Researcher: How does a binder cover an exposed hydrophobic patch while satisfying the amides and charges around it? That is the problem at this largely helical site on an acyl carrier protein from Actinomycetes.

The target is: MERFGIDELITLLRECAGEDESAALSGGDILDAEFEELGYDSLALFNTVNRIERDYRVRLPDHVVDEARTPRALIRAVSERLAEPA

The starting nanobody is: QVQLVESGGGLVQAGGSLRLSCAASGSTSSIDNMGWYRQAPGKQRDFLAVINTGGRTFYADSVKGRFTISRDNAKNTAYLQMNSLKVEDTAVYYCAAVRLGRGLTRYWGQGTQVTVSS

The predicted pose of the binder on its target:
Amino acid sequence: MERFGIDELITLLRECAGEDESAALSGGDILDAEFEELGYDSLALFNTVNRIERDYRVRLPDHVVDEARTPRALIRAVSERLAEPA
Amino acid sequence: QVQLVESGGGLVQAGGSLRLSCAASGSTSSIDNMGWYRQAPGKQRDFLAVINTGGRTFYADSVKGRFTISRDNAKNTAYLQMNSLKVEDTAVYYCAAVRLGRGLTRYWGQGTQVTVSS
Repeated sequence: MERFGIDELITLLRECAGEDESAALSGGDILDAEFEELGYDSLALFNTVNRIERDYRVRLPDHVVDEARTPRALIRAVSERLAEPA
Repeated sequence: QVQLVESGGGLVQAGGSLRLSCAASGSTSSIDNMGWYRQAPGKQRDFLAVINTGGRTFYADSVKGRFTISRDNAKNTAYLQMNSLKVEDTAVYYCAAVRLGRGLTRYWGQGTQVTVSS
């Protein structure tokens, strides 16, 4: 059973945002912090979304980078797609 | 081992249009994102637009509605259609490509000059 949660997202953010931006992710519960507050701009989020689609074989909404501004919102969007038939 | 070559830059009057091309060669099967940036003299390099292999795009707010990125995967080429050009769009325009895999490996082209005259 495939699942996508905060641990999986943190791993991808570190890989997709580059070497220097991962420190903000270690400070505790980040689910409701905006990606901008965590140091991740929309381009970093774009890269992360692309990686999720490839790794989990899902297609996220076209405007997900603009709409999913927090980890919780992104996890919800991914989880909804994982629950759908291929 | 990806090489990027920009073309299509030049001189254009304000209000005009220009289409840039970026041809990728080498290990192109590893490319995921292709994108465009620009740098005016004395300023930082600014992100403009990016497109992935599936056609998803993302644009900087400063160019939404005026610039369109597109991609021909068979030719490994990205395009930037620039409409309603303004003098402040004058810059060197750079193509970038991002490799598939762990981390972020980015390749840059040499740049092409775009000059918008009033």

Modeller: The structures and outcomes I describe are computed predictions, plausible but never measured. Numbering is sequential along each chain, with no antibody scheme. Initially, binder Phe47, Val50 and Phe58 cover the patch formed by target Leu43 and Phe46. Binder Asn33 and Asn52 hydrogen-bond to target Asn50, while binder Asp32, Arg56 and Arg102 pair with target Arg54, Glu53 and Glu15, respectively.

Researcher: What does mutating the binder with Asn33Ile + Arg56Lys do?

Modeller: It gives a predicted loss. Isoleucine cannot reproduce Asn33's hydrogen bonds to target Asn47 and Asn50. Lysine lacks the guanidinium with which Arg56 engages both target Glu53 and the backbone of Leu60, Pro61 and Asp62. No reliable pose emerges, and either mutation could be responsible.

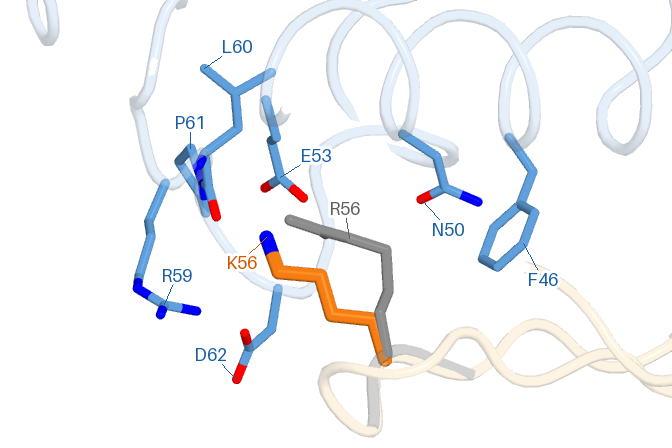
Arg56Lys is overlaid on the earlier pose, with the old side chain gray, the new one orange and target residues, including Glu53 and Asp62, blue. Dashes in these pictures mark polar contacts in a single prediction; some don't hold up in repeat predictions, and the text doesn't count them.

Researcher: And Arg106Gln, in CDR3?

Modeller: Predicted binding is improved, and this becomes the baseline. Arginine only grazes target Leu43 and glutamine has no lasting partner, so the contacts leave the gain unexplained.

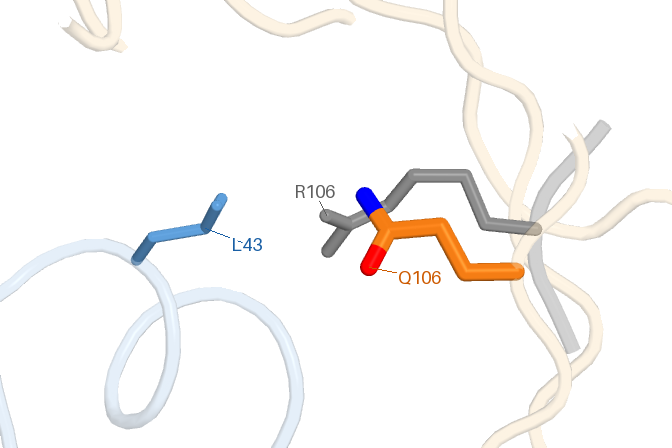
Arg106Gln appears beside target Leu43.

Researcher: What about Phe58Asp + Arg99Lys?

Modeller: The predicted effect is strongly negative, with no dependable pose. Phe58 in CDR2 rests against target Ser42, Phe46 and Val65, whereas Arg99 has no regular contact. Putting a carboxylate on that mostly nonpolar surface is the likelier cause, though it is not isolated.

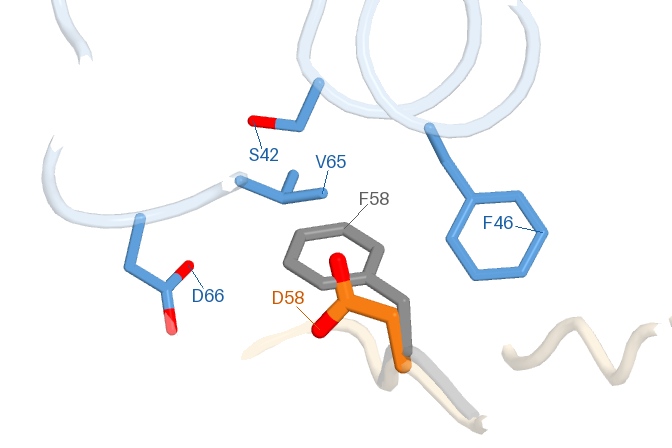
Phe58Asp is overlaid on the earlier pose near target Ser42, Phe46 and Val65.

Researcher: How does Gly54Tyr + Phe58Tyr fare?

Modeller: The modelled interaction gets stronger, and both mutations join the baseline. Where glycine had no partner, Tyr54 in CDR2 hydrogen-bonds to target Glu53 and leans on Arg59. Binder Tyr58 preserves the ring's packing and adds a hydrogen bond to target Ser42. Either or both may contribute.

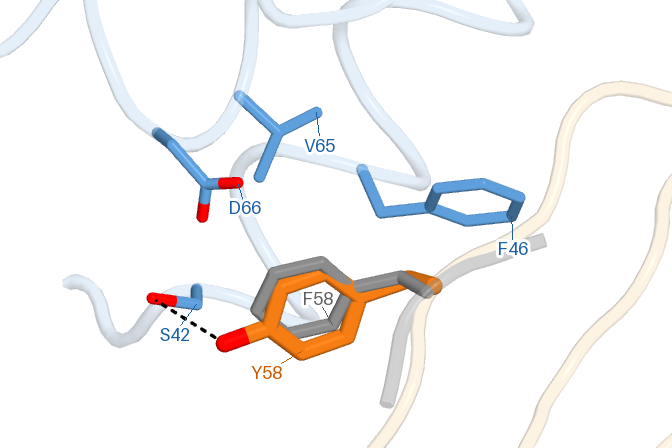
Phe58Tyr is shown with target Ser42, Phe46, Val65 and Asp66.

Researcher: What happens with Leu104Ser?

Modeller: A large predicted loss. This CDR3 leucine only brushes target Glu15, Cys16 and Asn47, but serine loses those contacts, and binder Gly101 loses its backbone hydrogen bond to target Arg51. Leucine may therefore support the loop's shape.

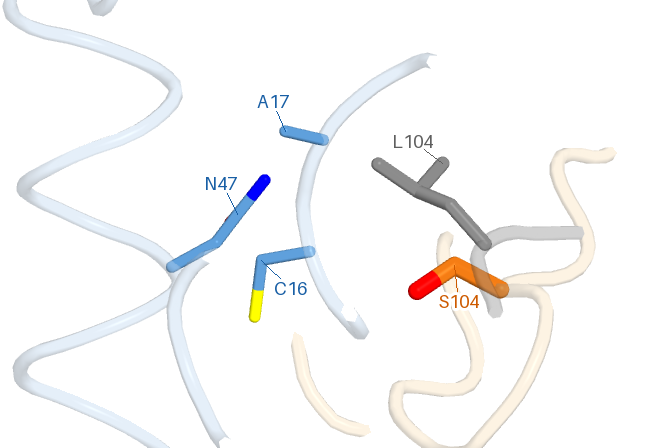
Leu104Ser is shown near target Cys16, Ala17 and Asn47.

Researcher: And Val50Ile + Leu100Tyr?

Modeller: Predicted binding is reduced. Ile50 covers target Leu43 and Phe46 as valine does. In CDR3, Leu100 lies against target Asn47, Asn50 and Arg51, with a backbone hydrogen bond to Arg54; tyrosine merely packs against Arg54. The ring may fit poorly, although binder Asp32 gains a hydrogen bond to target Asn50.

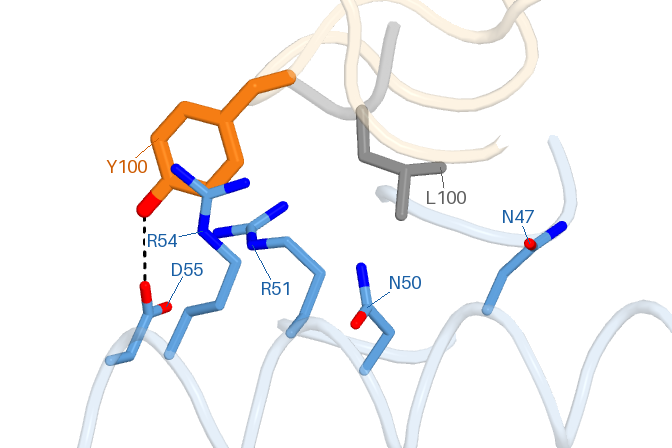
Leu100Tyr appears among target Asn47, Asn50, Arg51 and Arg54.

Researcher: What does Asn52Gly do in CDR2?

Modeller: The modelled interaction gets weaker. Asparagine packs against target Phe46 and Asn50 and hydrogen-bonds to the latter, while glycine scarcely reaches either. Binder Asn33 also loses its bond to target Asn50, suggesting that a side chain here supports its neighbour.

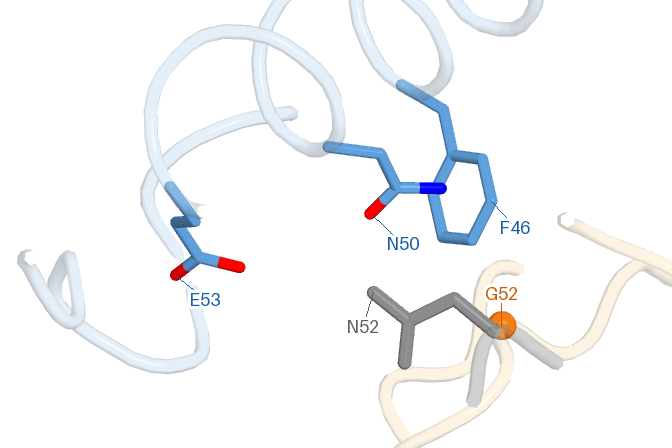
Asn52Gly is shown with target Phe46, Asn50 and Glu53.

Researcher: How about Leu100Gly + Leu104Val?

Modeller: The pair is predicted to be very damaging. Valine meets target Cys16, but glycine gives up Leu100's packing and retains only a faint contact with target Arg54. Lost surface and a looser loop could both matter.

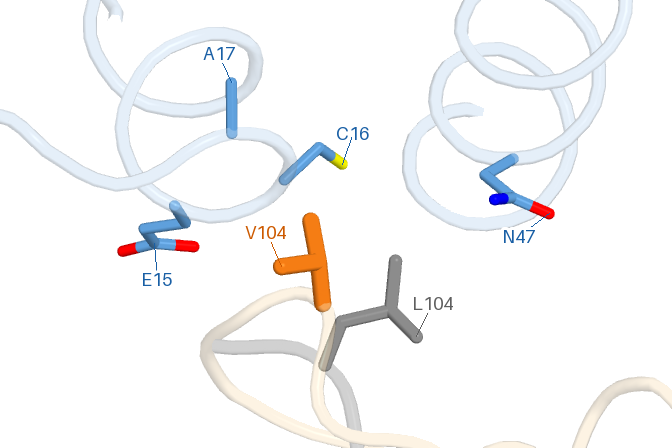
Leu104Val appears near target Glu15, Cys16 and Asn47.

Researcher: And Asp32Asn + Gly103Arg?

Modeller: Predicted binding is essentially unchanged, so the baseline stays. In CDR1, the salt bridge to target Arg54 fades to a light touch, while binder Arg103 skims target Glu15 as glycine does. The bridge may be dispensable, unless the second mutation compensates.

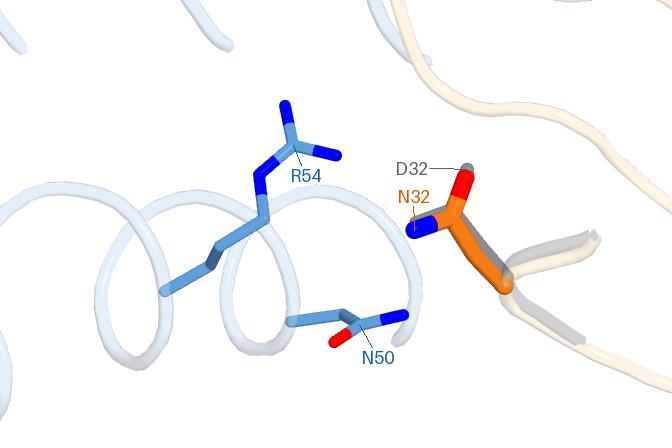
Asp32Asn is shown with target Asn50 and Arg54.

Researcher: What comes of Tyr54Lys + Leu100Phe?

Modeller: A large predicted loss, without a trustworthy pose. Lysine replaces the ring that contacts target Glu53 and Arg59 and might be repelled by that arginine. Phenylalanine may fit leucine's space poorly. Their effects cannot be separated.

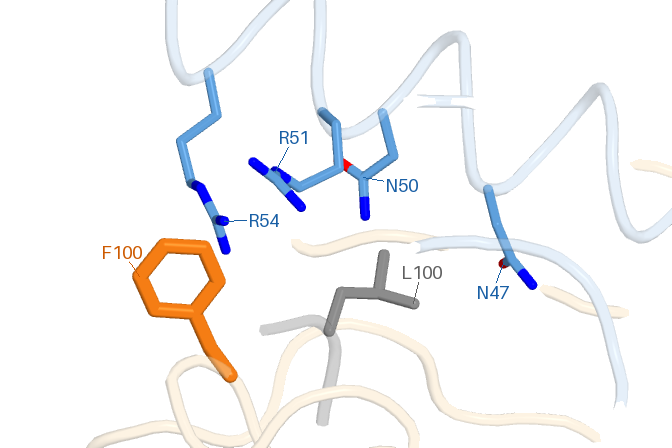
Leu100Phe is overlaid on the earlier pose among target Asn47, Asn50, Arg51 and Arg54.

Researcher: What about Asn33Asp + Leu104Phe?

Modeller: Predicted binding is sharply reduced, and the binder's placement becomes uncertain. Aspartate removes a CDR1 hydrogen-bond donor facing target Asn47 and Asn50 and brings charge beside Phe46. Phenylalanine might also crowd CDR3 near target Cys16.

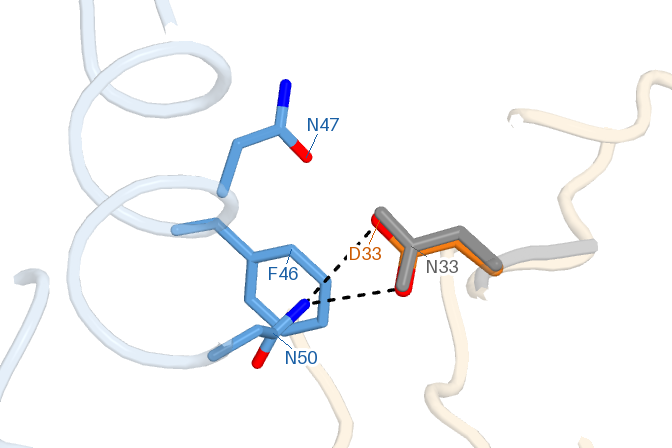
Asn33Asp appears with target Phe46, Asn47 and Asn50.

Researcher: And Asp32Gly alone?

Modeller: Its predicted effect is strongly negative, leaving no convincing pose. The salt bridge to target Arg54 cannot form, but the asparagine variant tolerates that loss. I suspect that glycine also makes CDR1 too flexible.

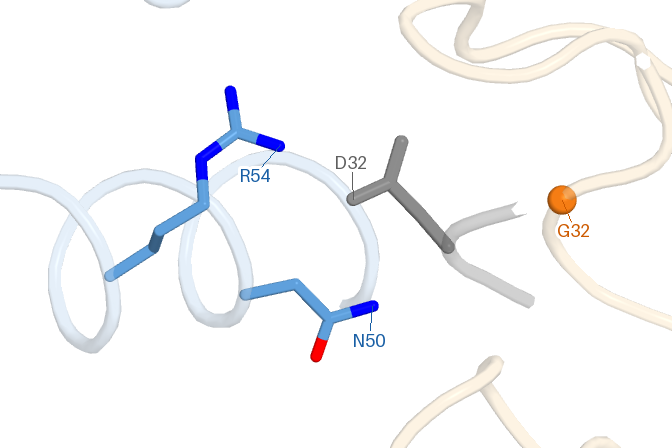
Asp32Gly is shown beside target Asn50 and Arg54.

Researcher: How does Leu104Pro fare?

Modeller: The modelled interaction gets much weaker. Proline settles against target Glu15, yet binder Leu100 loses its packing against target Arg51 and its backbone bond to Arg54. As with serine, the disturbance seems to spread along CDR3.

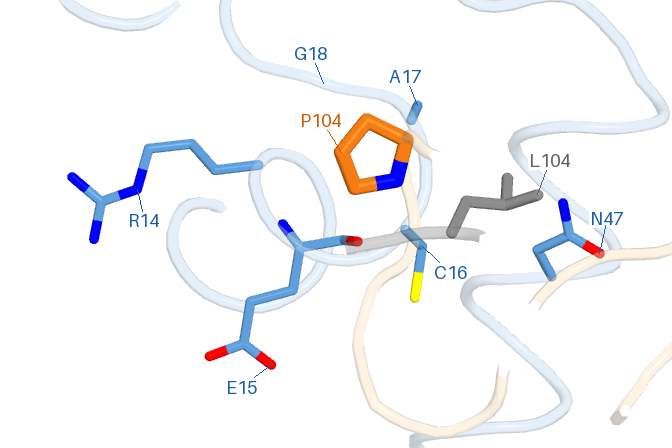
Leu104Pro appears near target Glu15, Cys16, Ala17 and Asn47.

Researcher: What does Arg56Tyr do?

Modeller: It is predicted to be severely damaging, and no pose is credible. Tyrosine could conceivably cover target Phe46, but it cannot supply both a salt bridge to Glu53 and several hydrogen bonds to the target's backbone. That network probably explains the preference for arginine.

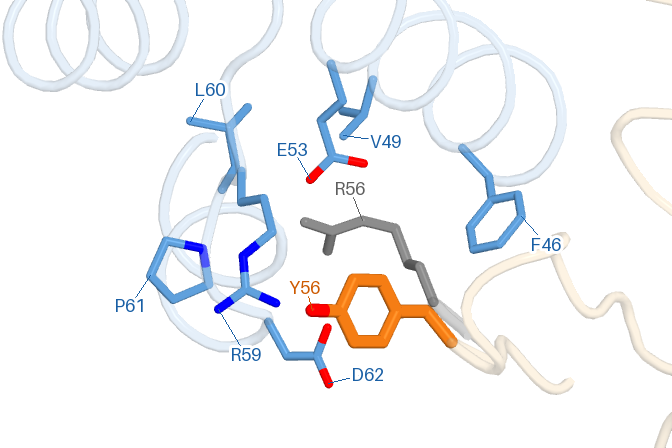
Arg56Tyr is shown with target Phe46, Glu53, Leu60, Pro61 and Asp62.

Researcher: And Leu100Ser?

Modeller: The predicted loss is large. Serine abandons the packing against target Asn47, Asn50 and Arg51 and hardly reaches Arg54, while binder Gly101 loses its bond to target Arg51. Polar residues have carbon-rich stems, and leucine plausibly nestles among them.

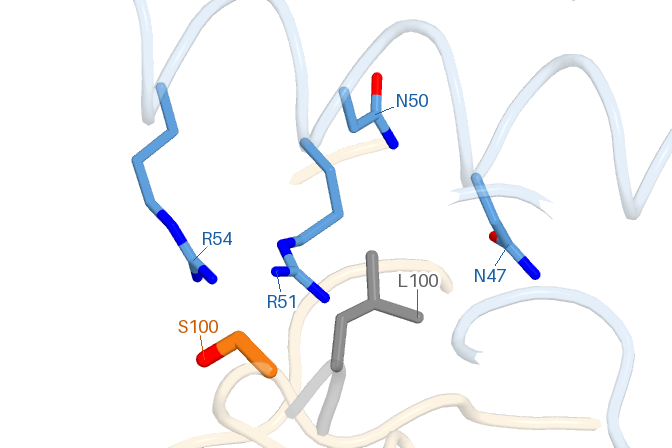
Leu100Ser appears among target Asn47, Asn50, Arg51 and Arg54.

Researcher: What happens with Asp32Phe + Tyr54Glu?

Modeller: The predicted effect is negative. Phe32 trades the salt bridge for packing against target Asn50 and Arg54. Binder Glu54 loses tyrosine's contacts, perhaps repelled by target Glu53. In CDR3, Leu104 takes over from Leu100 against target Asn47, and the backbone bonds from Leu100 and Gly101 disappear.

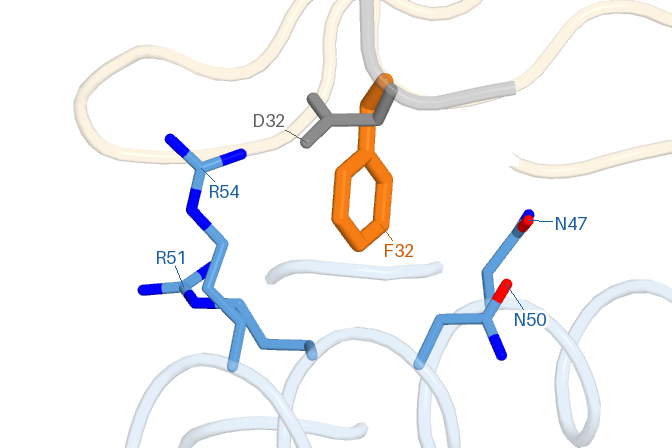
Asp32Phe is shown with target Asn47, Asn50, Arg51 and Arg54.

Researcher: How about Thr57Ile + Gln106Arg?

Modeller: The pair is predicted to be advantageous and enters the baseline, restoring the original Arg106. Ile57 in CDR2 grazes target Phe46 as threonine does, and neither residue at binder position 106 holds a contact. Binder Asn33 and Asn52 even lose their bonds to target Asn50, so the contacts do not explain the gain.

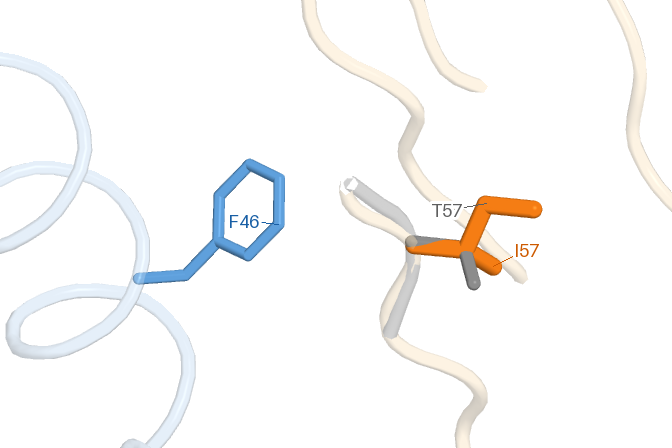
Thr57Ile appears beside target Phe46.

Researcher: And Leu100Tyr + Arg102Tyr?

Modeller: Predicted binding is greatly reduced. Tyr100 shifts to target Arg54 and Asp55, Tyr102 loses arginine's slight contact with target Glu15, and binder Gly101 releases target Arg51. Hydrogen bonds return at binder Asn33, Asn52 and Tyr54, but apparently cannot offset the changes in CDR3.

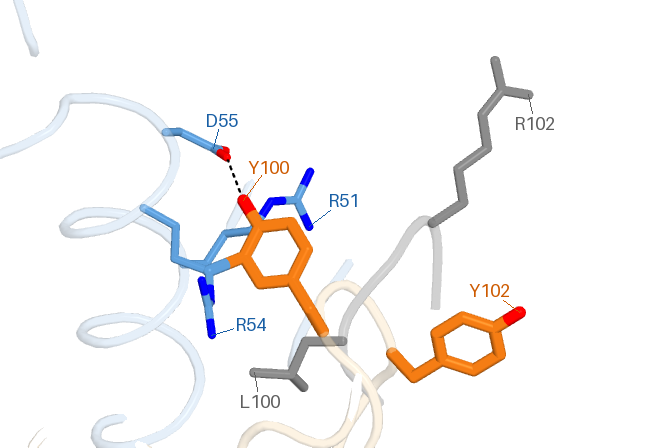
Leu100Tyr + Arg102Tyr is shown near target Arg51, Arg54 and Asp55, with the old binder overlaid on the new pose.

Researcher: What does Asn52Thr do?

Modeller: It brings a predicted gain and is kept. Threonine retains the packing against target Phe46 and Asn50. Binder Asn33 regains its bond to target Asn50, and binder Tyr54 both bonds to and rests against target Glu53. A compact, branched side chain may position these neighbours better.

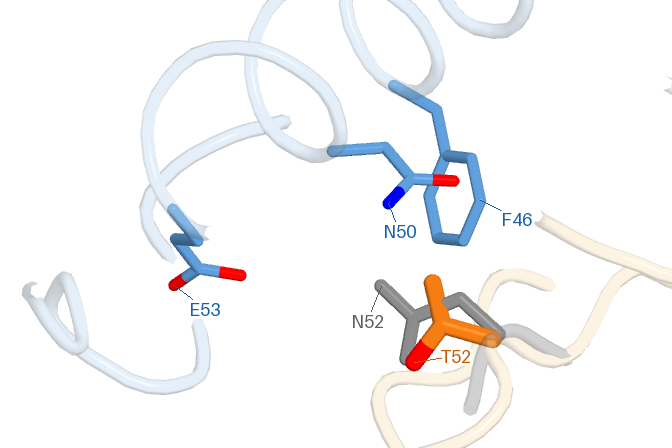
Asn52Thr appears with target Phe46, Asn50 and Glu53.

Researcher: Which design is best overall?

Modeller: The one carrying Asn52Thr + Gly54Tyr + Thr57Ile + Phe58Tyr, all in CDR2. Its predicted binding is greatly improved over the start, and its interface is modelled with confidence.

Its sequence is: QVQLVESGGGLVQAGGSLRLSCAASGSTSSIDNMGWYRQAPGKQRDFLAVITTYGRIYYADSVKGRFTISRDNAKNTAYLQMNSLKVEDTAVYYCAAVRLGRGLTRYWGQGTQVTVSS

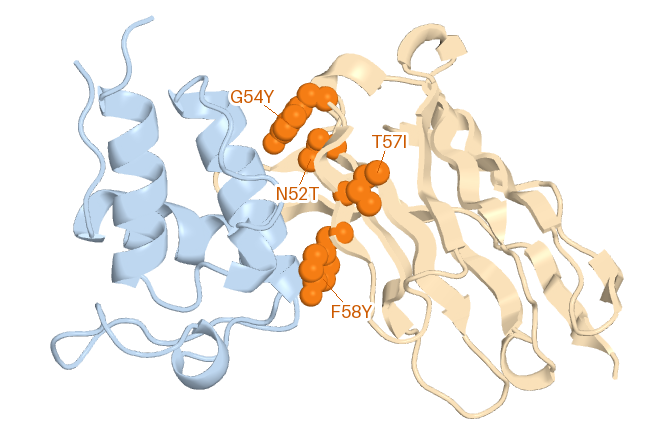
The final complex shows the target in pale blue and the binder in pale orange, with side chains that differ from the start as orange spheres.

Researcher: So what does this target want from a binder?

Modeller: The predictions favor hydrophobic cover for target Leu43 and Phe46, supplied by binder Phe47, Val50 and Tyr58, whose hydroxyl can also reach target Ser42 and Asp66. Around that core, they favor Arg56 for target Glu53 and the nearby backbone, the Asn33 amide for target Asn47 and Asn50, and a compact Thr52. Binder Tyr54, Ile57 and Tyr58 are favored too, though each is supported only as part of a pair.

In CDR3, they favor Leu100 against the target helix and Leu104 as a probable loop support. They argue against glycine at binder positions 32 and 52, tyrosine at 56, serine at 100, and serine or proline at 104. Less directly, the paired mutations warn against aromatic rings at 100 and acidic side chains at 33, 54 or 58.